A binder for this site on the DUF177 domain-containing protein had to match several kinds of chemistry at once: a helix lined with serines, loops rich in acidic side chains, a few hydrophobic residues, and a cysteine-containing loop bearing an arginine. The structures and binding effects described here were all computed from predicted interfaces, and none was measured.

Target sequence: MQIEFRKVPFTAKEFNVELDSVKLEGTFCKMSPTLAKVEATLVGSTSVDCCRCGAEYTINLNENLEFLLSNRVYEDESELENLVIEIENDMIDFDEIIESEISSIRSDYHICALCLENKDSIEKEY

Starting binder sequence: NISAEEYWEMKFKEKVKGKKLNKETKEALKVLIPLQAEFLGFKAEKEGKSDQQAIDEFFEGTPAEILLRMLRRQLKRLRQ

In silico complex, binder last:
């Protein structure tokens, strides 16, 4: 789903976007002519690889997301404490946003149940 | 000699050059670094590569926006 940034209202507007096995559902609105806020929940599942053994397994997702969309280069994220996504061509692409979030989740540290049990045992044995 | 953690941090800072991180986000980075170094160290061993080779490949394949999302997620974990 794509939305032109200039068409984003200043009052909260609901949205729901599904991609593969996940759904992003929430609201968005402008905070200024150059900044919009998104408050949403990411639910569903994705596959990840265990960082220790490489086994592929599925994790469940149920996360609250808050982030800003900027149609300009945003350099002062320290004051907002939120993720700022710089959009291109005045176009908000929620499919791309979901894909990027899943990619970041898959790039995180994940350890399967079997390796987690072994890690805890090994770390305690000294 | 440079540790995998020091190398990962160096590559991260190069990749996100020009982005300002607040104090709380920098604390999240301190937690993320050892986790990523451990992950990529295991990957390096499994693939018969040096730690630096595995780290280089990770950063070559990972845009700055993805790294910042990973960092933001780590920050949320610390707040809980």
């Amino acid at each position: 789903m794509q939305i032109e940034f200039r068409k984003v209202p200043f009052t909260a507007k609901e949205f729901n976007v599904e991609l593969d096995s996940v759904k992003l559902e929430g609201t968005f609105c402008k905070m200024s002519p150059t900044l919009a806020k998104v408050e949403a929940t990411l639910v569903g599942s994705t596959s990840v690889d265990c960082c220790r053994c490489g086994a592929e397994y599925t994790i469940n997702l149920n996360e609250n997301l808050e982030f800003l969309l900027s149609n300009r280069v945003y350099e002062d994220e320290s004051e907002l404490e939120n993720l700022v996504i710089e959009i291109e061509n005045d176009m908000i692409d929620f499919d791309e946003i979901i894909e990027s979030e899943i990619s970041s989740i898959r790039s995180d540290y994940h350890i399967c149940a079997l390796c987690l049990e072994n890690k805890d045992s090994i770390e305690k044995e000294y | 000699n440079i540790s995998a953690e020091e190398y990962w941090e160096m590559k991260f800072k190069e990749k996100v050059k020009g982005k300002k991180l607040n104090k709380e986000t920098k604390e999240a980075l301190k937690v993320l670094i050892p986790l990523q170094a451990e992950f990529l160290g295991f990957k390096a061993e499994k693939e018969g590569k040096s730690d630096q080779q595995a780290i280089d490949e990770f950063f070559e394949g990972t845009p700055a926006e993805i790294l910042l999302r990973m960092l933001r997620r780590q920050l949320k974990r610390l707040r809980q």

The 80-residue minibinder met the target mainly through two helices. Its fourth helix lay against target S100, S103 and S104 and presented arginines to target E101 and D108. Its second helix reached target Y109 and the loop around target R52.

The first variant carried L32→N in the binder's second helix, and the predicted effect was negative. Leucine and asparagine both only grazed target D108, but binder E38 lost its hydrogen bond and packing with target Y109, and binder F42 moved from target R52 to G54. Asparagine is polar and a poor helix former, so it may have unsettled the helix that presented those residues.

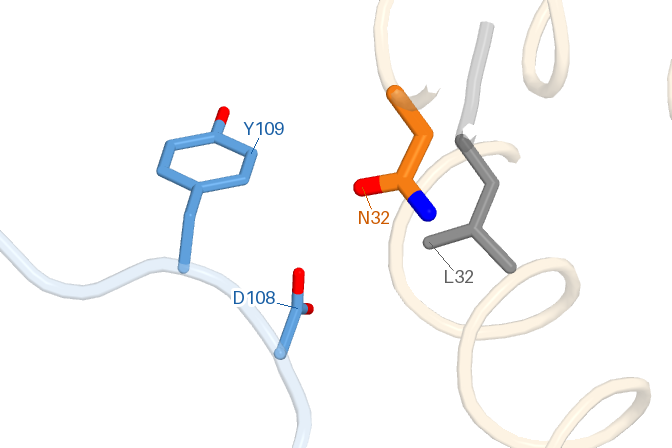
The L32→N edit is shown near target D108 and Y109, with the old side chain in gray, the new one in orange and target residues in blue. These views use one predicted model apiece and draw its polar contacts as dashes; some don't hold up in repeat predictions, and the text doesn't count them.

K20→R, in a binder loop, had a neutral predicted effect. Lysine had brushed target E77 and S78, whereas arginine rested against S78. The charge was unchanged, and the closer contact apparently added too little to matter, so the edit was not kept.

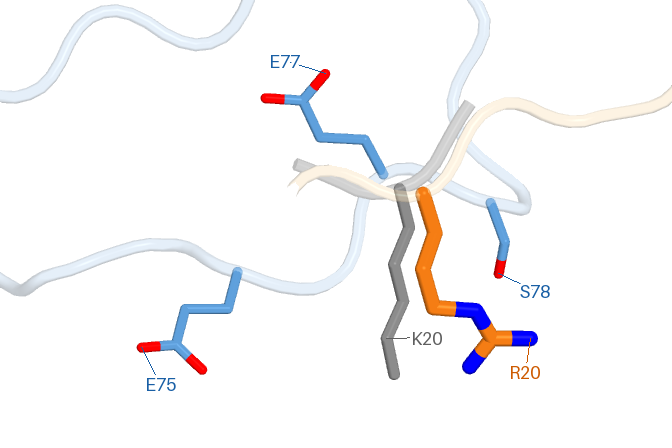
The K20→R edit is shown with target E75, E77 and S78.

For K76→S, in the fourth helix, the prediction was also neutral. Serine gave up the lysine's hydrogen bond to the backbone of target N64, and the salt bridge from binder R79 to target E81 disappeared too. Both links therefore seemed dispensable, perhaps because water competes well for such polar groups.

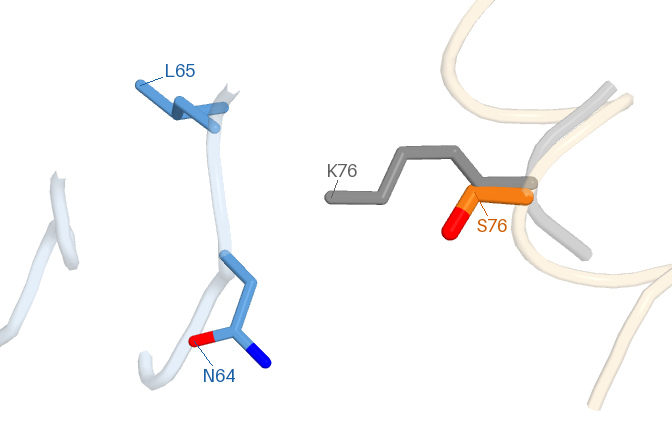
The K76→S edit is shown with target N64 and L65.

E24→R reversed a charge in the second helix, with essentially no predicted effect. Glutamate had sat close to the similarly charged target E81, but arginine made only marginal contact with it and formed no salt bridge. Removing an apparent repulsion was not enough to displace the starting design.

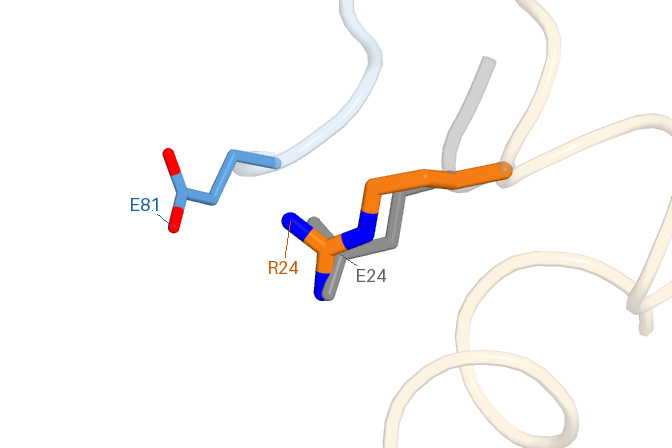
The E24→R edit is shown beside target E81.

The loop edit N22→Q had a negative predicted effect. Asparagine had lain against target S78 and made hydrogen bonds to its backbone and to target E81. With glutamine, the binder could not be placed reliably, so its new contacts were unknown. One extra methylene may have carried the amide beyond the spacing those bonds needed.

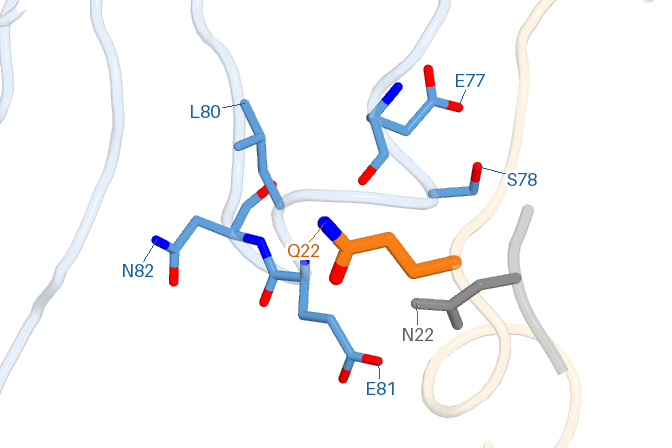
The N22→Q variant is laid onto the earlier design's pose, near target S78, L80 and E81.

With R77→N in the fourth helix, the predicted effect was again negative. Arginine had formed a salt bridge with target D108, which a short, uncharged asparagine could not reproduce. That loss was a plausible cause, although the variant's placement was too uncertain to show what happened. The starting design remained the best design so far.

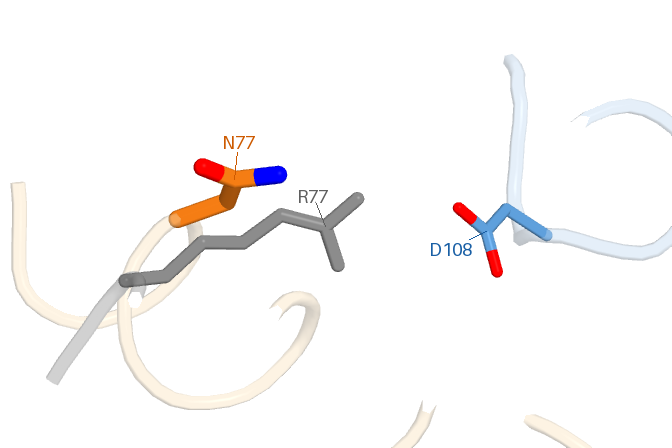
The R77→N edit is shown with target D108.

R72→F, on the same helix, had a strongly positive predicted effect. Arginine had only skimmed target E66, E81, N82 and L83, whereas phenylalanine packed against the last three. Despite the nearby acids, this patch seemed to suit a flat hydrophobic ring that could cover leucine and the nonpolar parts of its neighbours. Contacts also changed along the helix: binder E65 engaged target I85 and S100, while binder R69 left target L83 and I97. This variant became the best design so far.

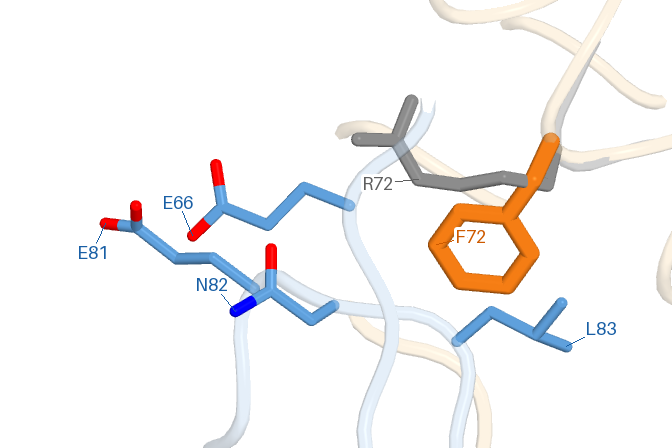
The R72→F edit is shown with target E66, E81, N82 and L83.

Adding I66→V to that design gave another large positive predicted effect. Valine lay against the same target residues as isoleucine: S100, S103 and S104. Binder R73 regained a hydrogen bond to the backbone of target S104, lost in the previous variant, and gave up a salt bridge to target E63. Having one carbon fewer may have let the helices settle together, though the contacts did not fully explain the size of the gain. V66 was carried forward with F72.

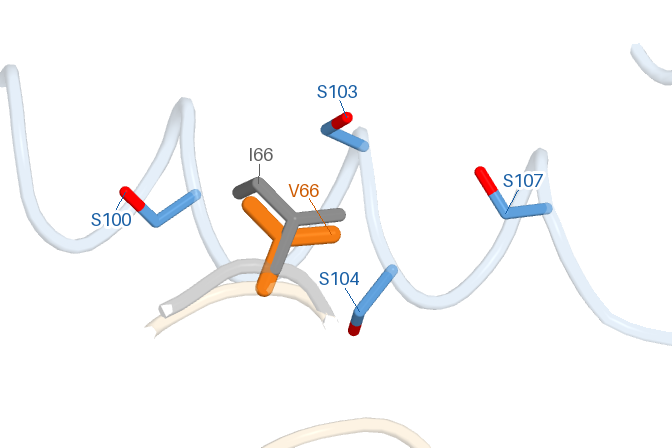
The I66→V edit is shown with target S100, S103, S104 and S107.

One helical turn along, the predicted effect of R69→Y was strongly negative. Arginine had contacted target S100 and formed a salt bridge with target E101. Tyrosine offered E101 a hydrogen bond and added packing against target F67, L83 and I85, but the binder shifted, breaking the salt bridge between its E38 and target R52. The extra hydrophobic contact apparently could not repay the lost charge pairs and the altered seating.

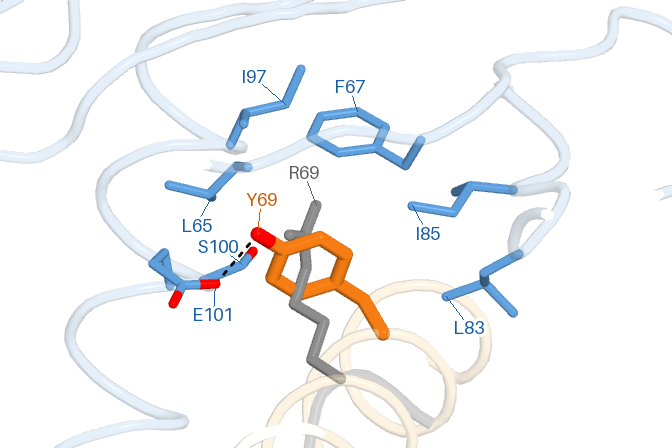
The R69→Y edit is shown with target F67, L83, I85, S100 and E101.

V66→H was negative in its predicted effect. Histidine made a hydrogen bond to target S107 and still touched S103 and S104, but no longer S100. Binder F58 lost its packing with target S107, as did binder M70 with target S104. Together with valine's advantage over isoleucine, this suggested a tight space where a larger side chain crowded its neighbours. Valine stayed.

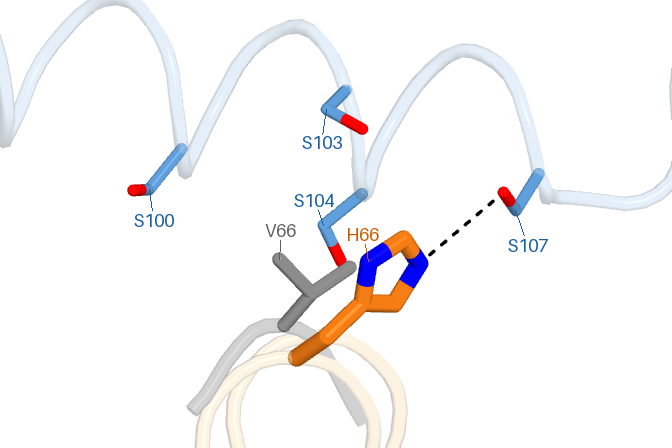
The V66→H edit is shown with target S100, S103, S104 and S107.

In the second helix, K46→V produced a negative predicted effect. The lysine, initially hydrogen bonded to the backbone of target C53, only grazed that residue in the best design so far. Valine packed against target R52 and C53, but the binder moved and its Q36 lost a hydrogen bond to the backbone of target S107. Bringing a short nonpolar side chain up to this loop may have compromised the fit elsewhere.

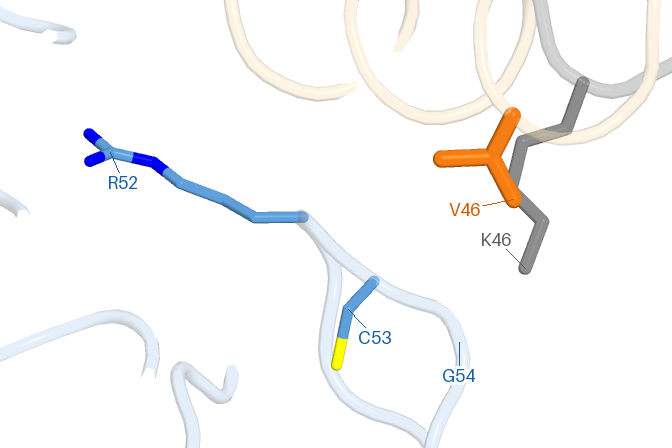
The K46→V edit is shown with target R52, C53 and G54.

E38→Q removed a charge from the same helix, and the predicted effect was large and negative. Glutamate had formed a salt bridge with target R52 while packing against and hydrogen bonding to target Y109. Glutamine retained only a faint contact with Y109. Since the two side chains are nearly the same size, the carboxylate itself was probably what tied these parts of the site together.

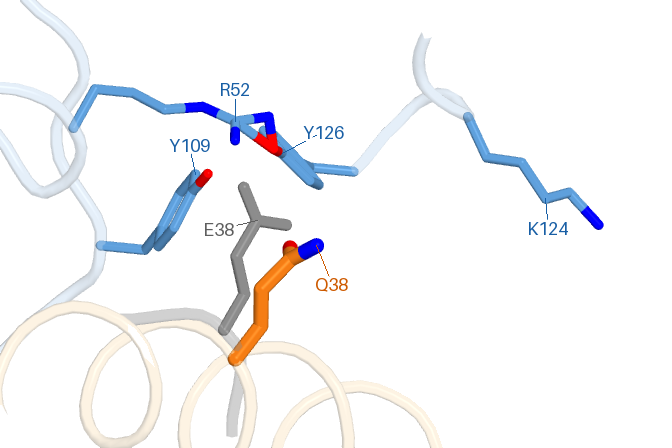
The E38→Q edit is shown with target R52, Y109, K124 and Y126.

For K46→R, the predicted effect was positive. Where lysine had scarcely reached target C53, arginine made hydrogen bonds to the backbone of target C51 and R52 and lay against C53 and G54. Its guanidinium group carries several donors at the end of a long chain, which likely suited the loop's carbonyl oxygens. R46 joined V66 and F72 in the best design so far.

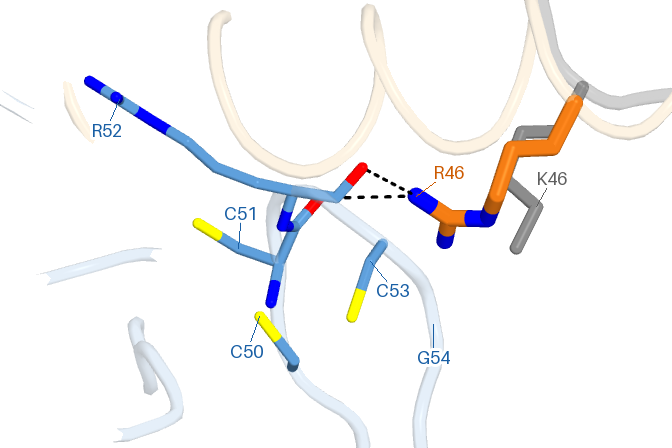
The K46→R edit is shown with target C51, R52, C53 and G54.

R77→K, in the fourth helix, came out neutral in the prediction and was not adopted. The salt bridge to target D108 dwindled to a glancing contact. Set beside the earlier asparagine variant, this suggested that a long, positively charged, helix-friendly side chain mattered more here than the exact bridge.

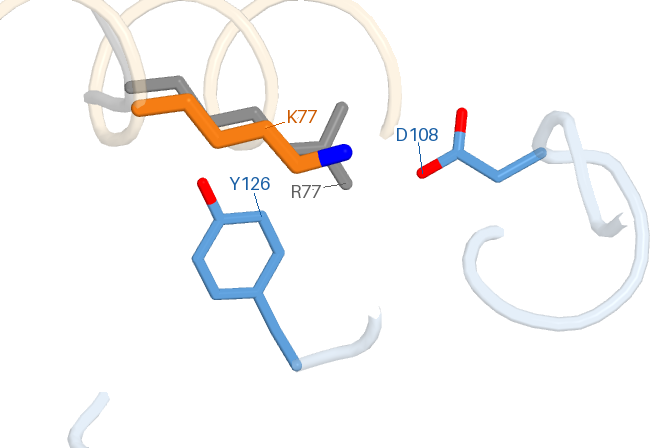
The R77→K edit is shown with target D108 and Y126.

The predicted effect of the loop edit K19→W was likewise neutral. Tryptophan traded a salt bridge with target E86 for packing against target Y74, L80, V84 and E86, while binder K20 lost contact with target E77. The gains and losses may have cancelled, and lysine was retained.

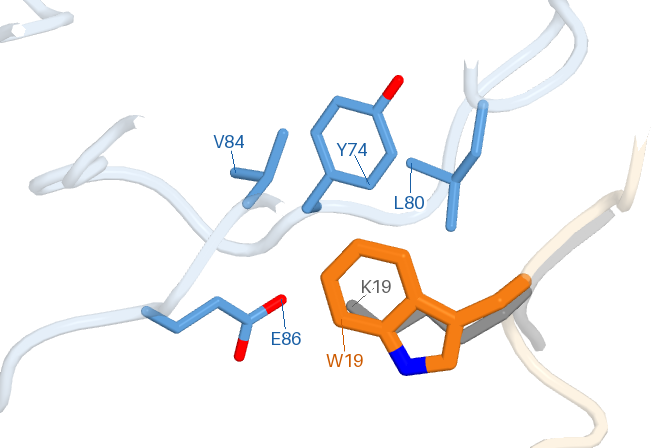
The K19→W edit is shown with target Y74, L80, V84 and E86.

R46→M had a strongly negative predicted effect. Methionine preserved the packing against target C53 and G54 but could not donate the hydrogen bonds to the loop's backbone. The binder shifted: its L35 and E38 lost contacts with target Y109, and its Q36 lost the bond to target S107. As with valine at this position, nonpolar contact alone seemed unable to hold the second helix in place.

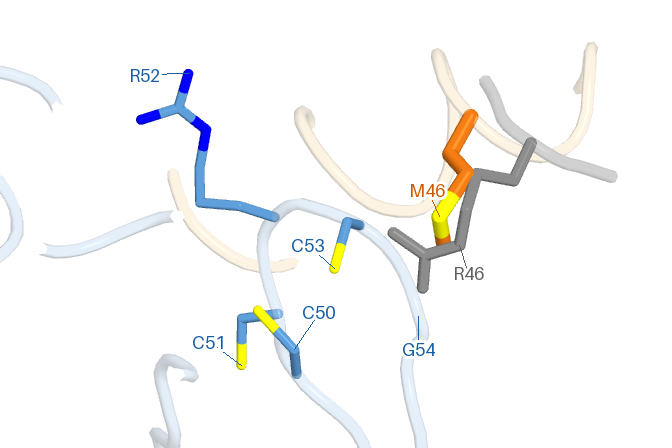
The R46→M edit is shown with target C51, R52, C53 and G54.

The best design overall combined K46→R, I66→V and R72→F. Their joint predicted effect relative to the start was strongly positive, and the interface was modelled with confidence.

Final binder sequence: NISAEEYWEMKFKEKVKGKKLNKETKEALKVLIPLQAEFLGFKAEREGKSDQQAIDEFFEGTPAEVLLRMLFRQLKRLRQ

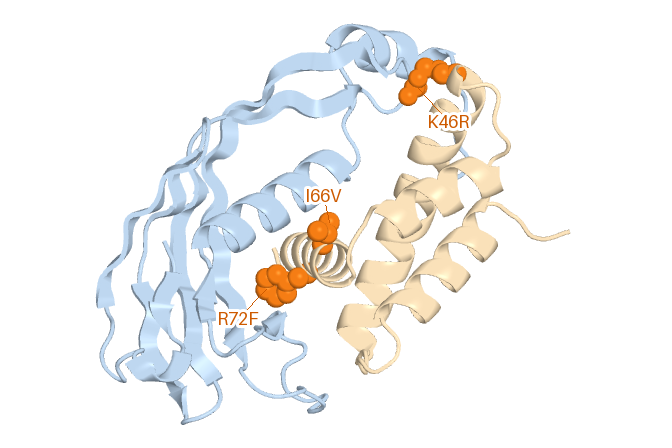
The final complex is shown with the target in pale blue, the binder in pale orange and the side chains that differ from the start as orange spheres.

On the binder's fourth helix, the predictions favored a compact valine at 66 against the target's serines, an aromatic ring at 72 over target N82 and L83, and arginine at 69 paired with target E101. Binder R73 bridged target E101 and D108, although no variant tested it, and position 77 accepted either arginine or lysine. On the second helix, they favored glutamate at 38 for target R52 and Y109, and arginine at 46 to donate hydrogen bonds to the backbone of the cysteine-containing loop. Binder L32 and N22 fared better than the replacements tried, while the edits at 19, 20, 24 and 76 made little difference.

The predictions argued against removing the charge at binder positions 38, 69 or 77, adding bulk at 66, or placing a nonpolar side chain at 46. Extra local packing was a poor guide by itself: every variant that shifted the binder's seating lost polar contacts on the second helix and was predicted to bind less well.